The target is a nucleotidyltransferase domain-containing protein from Trichlorobacter.

Target sequence: MVTQEIRDIVIRLVDAVSTKGVHVDKALLYGSFATGKQTVDSDLDIAIISSDFGRDRFNEGKMLMQLAWRIDARLHPVPVSADSYKNDTWVPLIHEIREHGVEVA

Starting nanobody, numbered sequentially along the chain: QVQLAETGGGLVQPGGARTLSCAASESNAKFSAMGWYRQAPGKPRELVAEILRSGTTYYGDSLKGRFTISRDNAANTVNLQMNNLAPEDTALYYCNAAGLKSLELERYWGQGTQVTVSS

In silico complex, binder last:
Amino acid sequence: MVTQEIRDIVIRLVDAVSTKGVHVDKALLYGSFATGKQTVDSDLDIAIISSDFGRDRFNEGKMLMQLAWRIDARLHPVPVSADSYKNDTWVPLIHEIREHGVEVA
Amino acid sequence: QVQLAETGGGLVQPGGARTLSCAASESNAKFSAMGWYRQAPGKPRELVAEILRSGTTYYGDSLKGRFTISRDNAANTVNLQMNNLAPEDTALYYCNAAGLKSLELERYWGQGTQVTVSS
Repeated sequence: MVTQEIRDIVIRLVDAVSTKGVHVDKALLYGSFATGKQTVDSDLDIAIISSDFGRDRFNEGKMLMQLAWRIDARLHPVPVSADSYKNDTWVPLIHEIREHGVEVA
Repeated sequence: QVQLAETGGGLVQPGGARTLSCAASESNAKFSAMGWYRQAPGKPRELVAEILRSGTTYYGDSLKGRFTISRDNAANTVNLQMNNLAPEDTALYYCNAAGLKSLELERYWGQGTQVTVSS
């Protein structure tokens, strides 16, 4: 179960990303927090799905990390294009997000 | 000073439907998120539905697509359409709005409106 604390952290990130002009289609929590196996050292793994991603992966990732760092040190965001999320189901990361991700925004 | 006013509660028969409405004293655009939570007697408050400033929606796990949240910008309201209601949906339903202040979310709550599904 995703706690209110975690949901609020994700809302802050999604709002910040949207303010940068990126249309967020959805945000999914994955990894240990999604399965309930988190420890005190666990990252908050979150996939940001957007049709605006996929054109410049380095700068997209950099922007997400810069926003995330100012919100919560545990955040580990990854940019995922809407096309990749829909079509790249054989890619292990995409498969995990689609099969085990918890939509949190 | 943010004020939220819920309407639309009441008694309903099983299988029935209800629309809850929440009017905010400030523009919906000021909030990062608006939504609905509920609390049944003896249970913790739980998320029902939430809509972000971006338009992204999120629903609580137990609702199975029976509820729909929407925003009416002309009326400055956030609405919850509830369908196929069952006794387990009996609860006090709270409107909630959240906005950023210094990178922290501040959450504002309405007084709540009771929805009672009689068996």

All structures and binding effects described here are inferred by computation rather than observed in experiments.

## Step 1: S54V

With S54V, the binder likely ranks far above the starting design. In CDR2, S54 makes no consistent contact, whereas valine packs against A105 on a target strand, plausibly because its branched, nonpolar side chain suits alanine's methyl group. Elsewhere, binder D61 picks up target M1, and binder L103 picks up target I71. This variant becomes the reference, the design that new edits are made on and compared with.

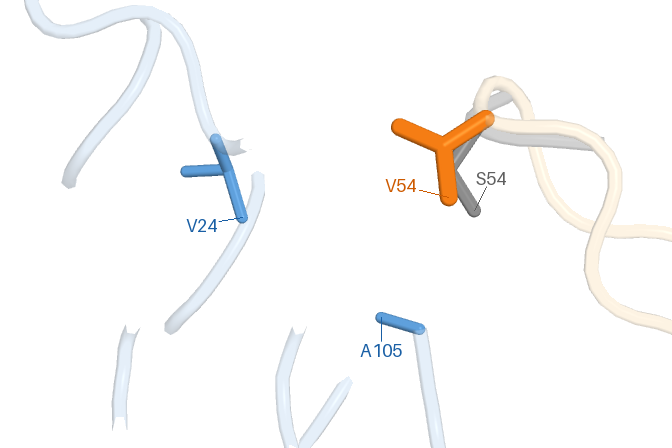
S54V near target V24 and A105, with the old binder laid onto the new pose; close-ups show old side chains gray, new ones orange and target residues blue. The close-ups each come from a single predicted structure, whose polar contacts are dashed; the discussion ignores those that don't recur across predictions.

## Step 2: S32N, L52T, T56R

In the model, S32N, L52T and T56R render the binder far less sticky toward the target. In the reference, S32 in CDR1 hydrogen-bonds to target D15, while L52 and T56 in CDR2 rest on target I11 and A105. The variant has no reliable docking arrangement, so blame cannot be apportioned, and the edits are dropped.

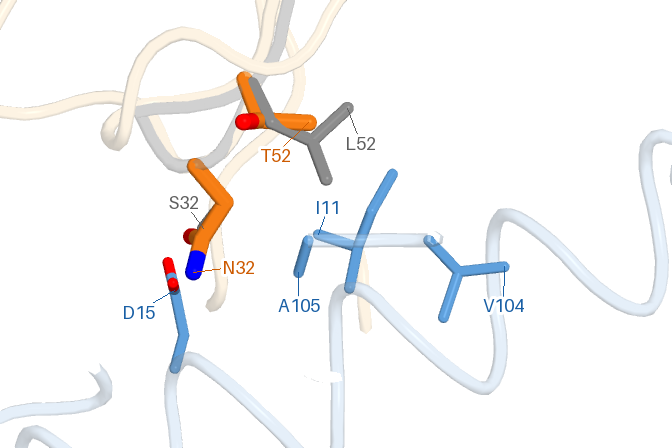
S32N and L52T laid onto the reference pose, with target I11, D15, V104 and A105.

## Step 3: Y59E, L103D, L105Y

Y59E, L103D and L105Y are expected to weaken the complex greatly. Y59 in CDR2 has no regular partner, but the CDR3 leucines do: L103 lies against target R70 and I71, and L105 against target D8, I11 and R12. A carboxylate and a bulky phenol may fit these helical surfaces poorly, though no dependable pose emerges to separate the effects. The reference stands.

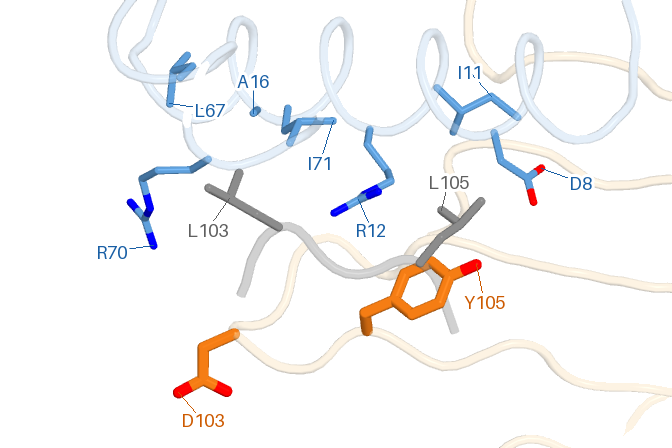
L105Y and L103D laid onto the reference pose, with target residues including I11, R12, R70 and I71.

## Step 4: E104G

Should E104G be adopted, the target is predicted to be held far more weakly. E104 in CDR3 only grazes target R12, and the variant cannot be placed with confidence, so contacts hardly explain the loss. Glycine may loosen the loop between the two leucines, or the negative charge near R12 may matter. E104 stays.

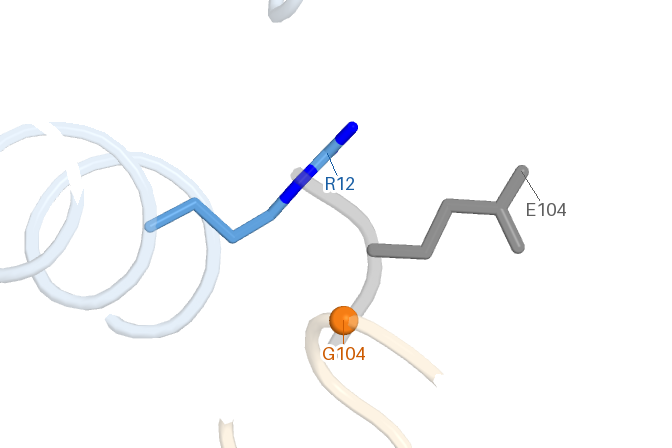
E104G laid onto the reference pose, beside target R12.

## Step 5: L100F

If L100F were made, binding would probably be severely compromised. L100 in CDR3 sits against R12, D15 and A16 of a target helix. Phenylalanine is also hydrophobic, yet the model finds no convincing pose for it, suggesting that a rigid ring is too large here. Leucine is kept.

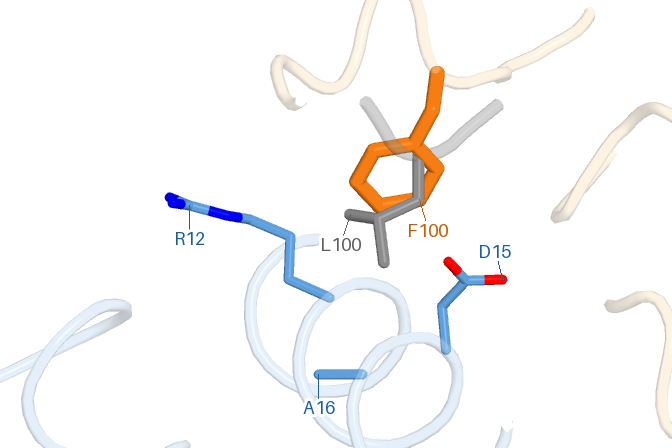
L100F with target R12, D15 and A16.

## Step 6: L103W

Benchmarked against the reference, the L103W variant ranks far lower for predicted binding. Binder L103 packs on target R70 and I71 while its backbone hydrogen-bonds to target R12. With tryptophan the docking becomes uncertain; the indole may be too big to fit while the backbone stays within reach of R12. The edit is discarded.

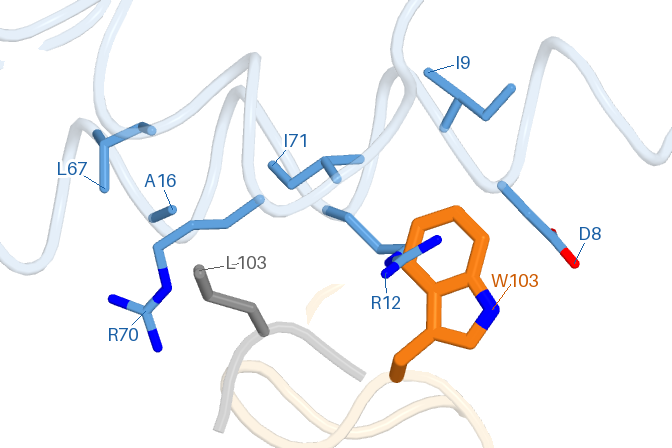
L103W laid onto the reference pose, with target residues including R12, L67, R70 and I71.

## Step 7: L52S, T56K, G99R

With L52S, T56K and G99R, the binder likely ranks far below the reference. Serine gives up L52's packing on target I11. K56 keeps threonine's contact with target A105 and adds target E103, while position 99 in CDR3 makes no lasting contact either way. Uncovering I11 is the obvious suspect, but this combination cannot prove it. None is retained.

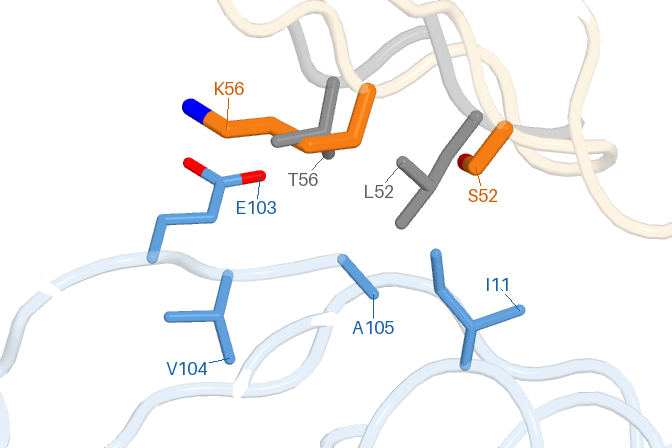
T56K and L52S with target I11, E103, V104 and A105.

## Step 8: S32G, Y58R, R107L

Computationally, S32G, Y58R and R107L make the binder much less sticky. Each replaces an engaged residue: S32 hydrogen-bonds to target D15, Y58 in CDR2 packs on target V2, R7 and V104 and bonds to V104's backbone, and R107 in CDR3 forms a salt bridge with target D8. Arginine near target R7 could also be repelled. Without a trustworthy pose the causes remain entangled, and the reference is unchanged.

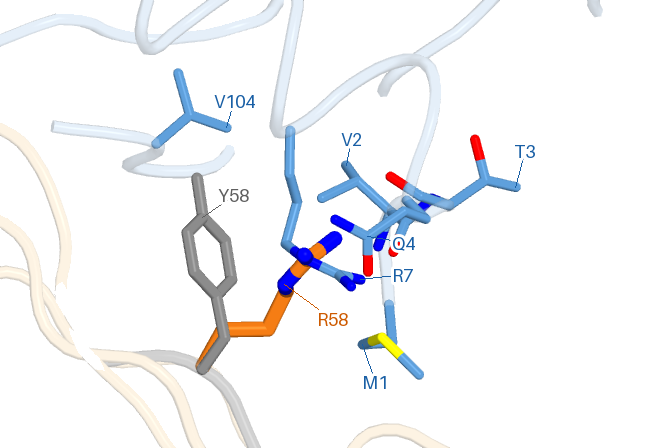
Y58R laid onto the reference pose, with target residues including V2, R7 and V104.

## Step 9: S102D

S102D is expected to strengthen the complex. Neither serine nor aspartate at this CDR3 position settles against the target, and the salt bridge from binder E50 to target R7 actually disappears, so contacts do not explain the gain. An effect on loop shape or longer-range electrostatics is conceivable. The variant becomes the reference.

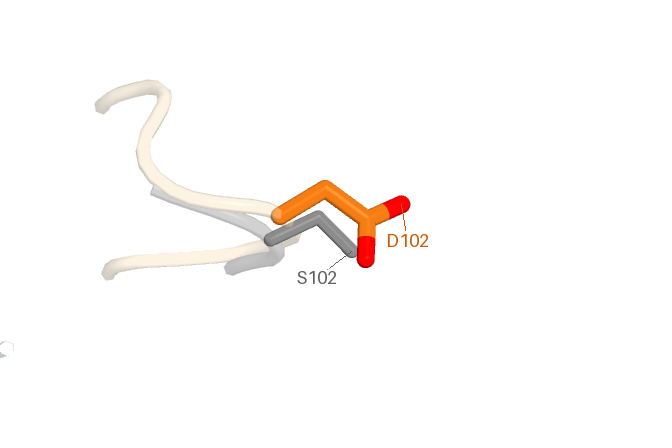
S102D, with no target residue close enough to be drawn.

## Step 10: L100T

Should L100T be adopted, the model has the target held about equally tightly. Threonine keeps leucine's packing on target R12 and D15, loses A16, and adds a hydrogen bond to D15. Binder L103 trades target I71 for A16, and binder L52 gains target A105. These exchanges seem to cancel. Alongside L100F, this suggests that modest size matters more here than hydrophobicity. The reference keeps leucine.

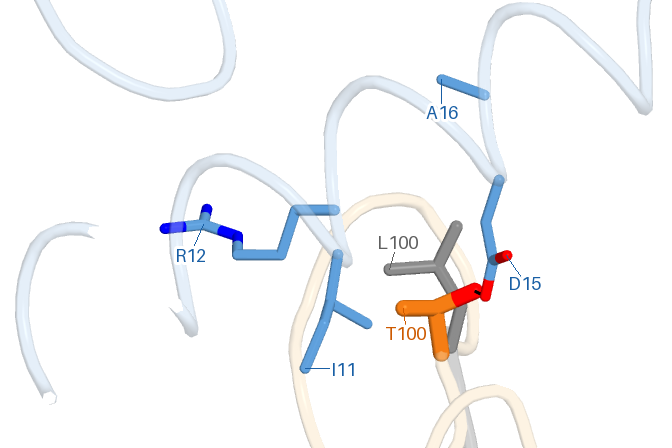
L100T with target I11, R12, D15 and A16.

## Step 11: S32N, T56R, Y58F

If S32N, T56R and Y58F were made, binding would probably suffer badly. N32 still hydrogen-bonds to target D15. R56 adds a salt bridge to target E103 and bonds to the backbone of target V24, D25 and A105. F58 packs broadly but, lacking the hydroxyl, loses the bond to target V104.

The pose also shifts. Binder E50 regains target R7, but binder R107 approaches that same positive charge, L100 leaves target D15, and L103 leaves target R70 and I71. The new CDR2 bonds appear to come at CDR3's expense, and the edits are set aside.

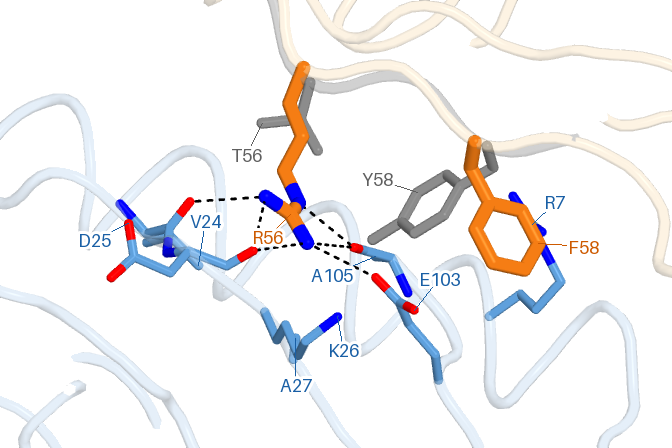
T56R and Y58F, with the old binder laid onto the new pose, near target residues including R7, V24, D25, E103 and A105.

## Step 12: L105D

Set against the reference, L105D ranks far lower in computed binding. Binder L105 covers target I11 and lies along D8 and R12. Aspartate yields no credible pose, presumably because it removes nonpolar cover and brings a negative charge beside D8, which the nearby R12 seems unable to offset. Leucine remains.

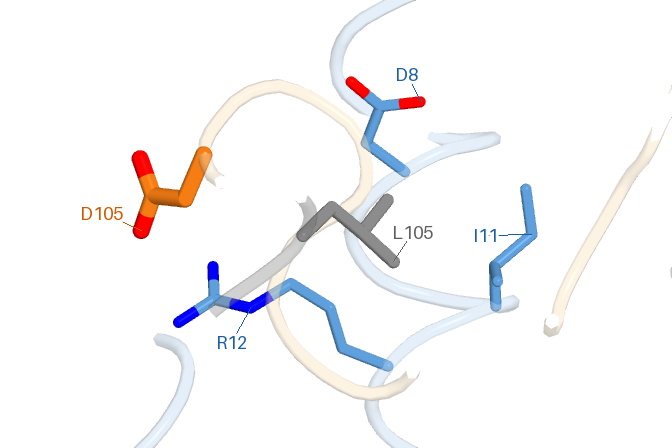
L105D laid onto the reference pose, with target D8, I11 and R12.

## Step 13: R53M, L103I, R107N

With R53M, L103I and R107N, the binder likely falls far below the reference. The edits remove the charges behind the salt bridges from R53 in CDR2 to target D15 and from R107 to target D8, and reshape the side chain lying on target R70 and I71. No pose is well supported, and isoleucine cannot be judged apart from the lost charges. The reference holds.

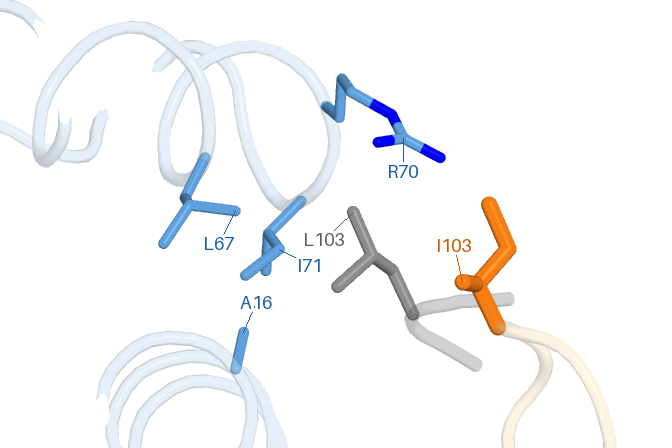
L103I laid onto the reference pose, with target A16, L67, R70 and I71.

## Step 14: T56V, Y58D, L105F

In the prediction, T56V, Y58D and L105F leave the binder far less sticky. V56 and F105 keep their predecessors' partners. D58 exchanges tyrosine's packing on target R7 and its bond to the target V104 backbone for a salt bridge with R7.

Binder E50 also pairs with R7, and L52 and R107 gain some packing. However, L100 loses target R12 and D15, and L103 loses its backbone bond to R12. Again a loosened CDR3 may outweigh new salt bridges, though no single edit can be blamed. None carries forward.

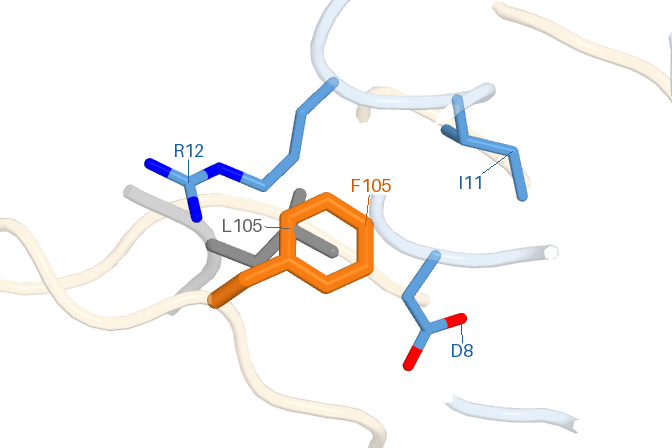
L105F with target D8, I11 and R12.

## Step 15: L52S

L52S alone is expected to weaken the complex substantially. Leucine packs on target I11, whereas serine merely brushes target A105. Binder V54 gains target V24 and T56 hydrogen-bonds to target E103, but binder E50 ends up near the like-charged target D8. This supports the suspicion from step 7 that I11 needs nonpolar cover from this position. L52 stays.

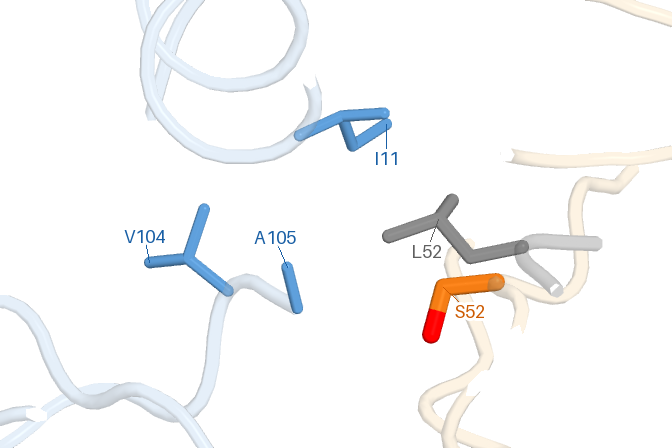
L52S with target I11, V104 and A105.

## Step 16: V54L, T56Y, T57I

Should V54L, T56Y and T57I be adopted, the target is predicted to be held far more tightly. L54 keeps target A105 and extends to V24. Where threonine touched only A105, Y56 lies along target E103, V104 and A105 and hydrogen-bonds to the E103 backbone. I57, like T57, makes no persistent contact, and binder Y58 gains target I11.

Broader CDR2 packing with the CDR3 contacts intact plausibly explains the gain, though the edits share the credit. This variant becomes the reference.

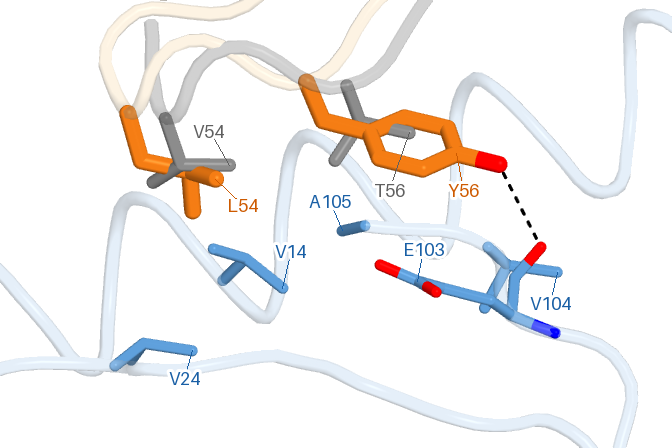
T56Y and V54L with target V14, V24, E103, V104 and A105.

## What the predictions favor

The best design is that of step 16, carrying S54L, T56Y, T57I and S102D. It has a confidently modelled interface and ranks far above the start in predicted binding.

Final sequence: QVQLAETGGGLVQPGGARTLSCAASESNAKFSAMGWYRQAPGKPRELVAEILRLGYIYYGDSLKGRFTISRDNAANTVNLQMNNLAPEDTALYYCNAAGLKDLELERYWGQGTQVTVSS

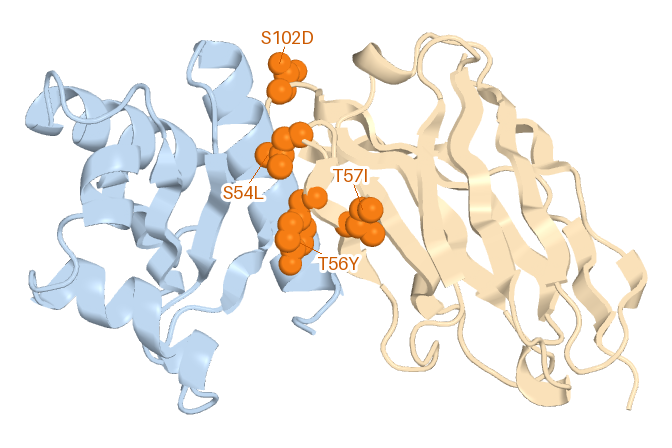
The final complex, target pale blue and binder pale orange, with side chains that differ from the start as orange spheres.

On the target helix bearing I11, the predictions favor nonpolar cover from binder L52 and L105, with a modestly sized residue, leucine or threonine, at binder position 100. Binder L103 links target R12 to R70 and I71. Polar partners surround this core: binder S32 and R53 at target D15, R107 at D8, Y37 at Q4, and E104, now salt-bridged, at R12. Most of these pairings are never tested singly.

Along the target's E103 to A105 strand, the predictions favor an aliphatic residue at binder position 54 and tyrosines at 56 and 58, which both pack and hydrogen-bond to the backbone. Aspartate at binder position 102 helps without evident contact.

They disfavor large rings at binder positions 100 and 103, serine at 52, aspartate at 105 and glycine at 104. New salt bridges appear to be a poor bargain when CDR3 loses its hold on the target helices.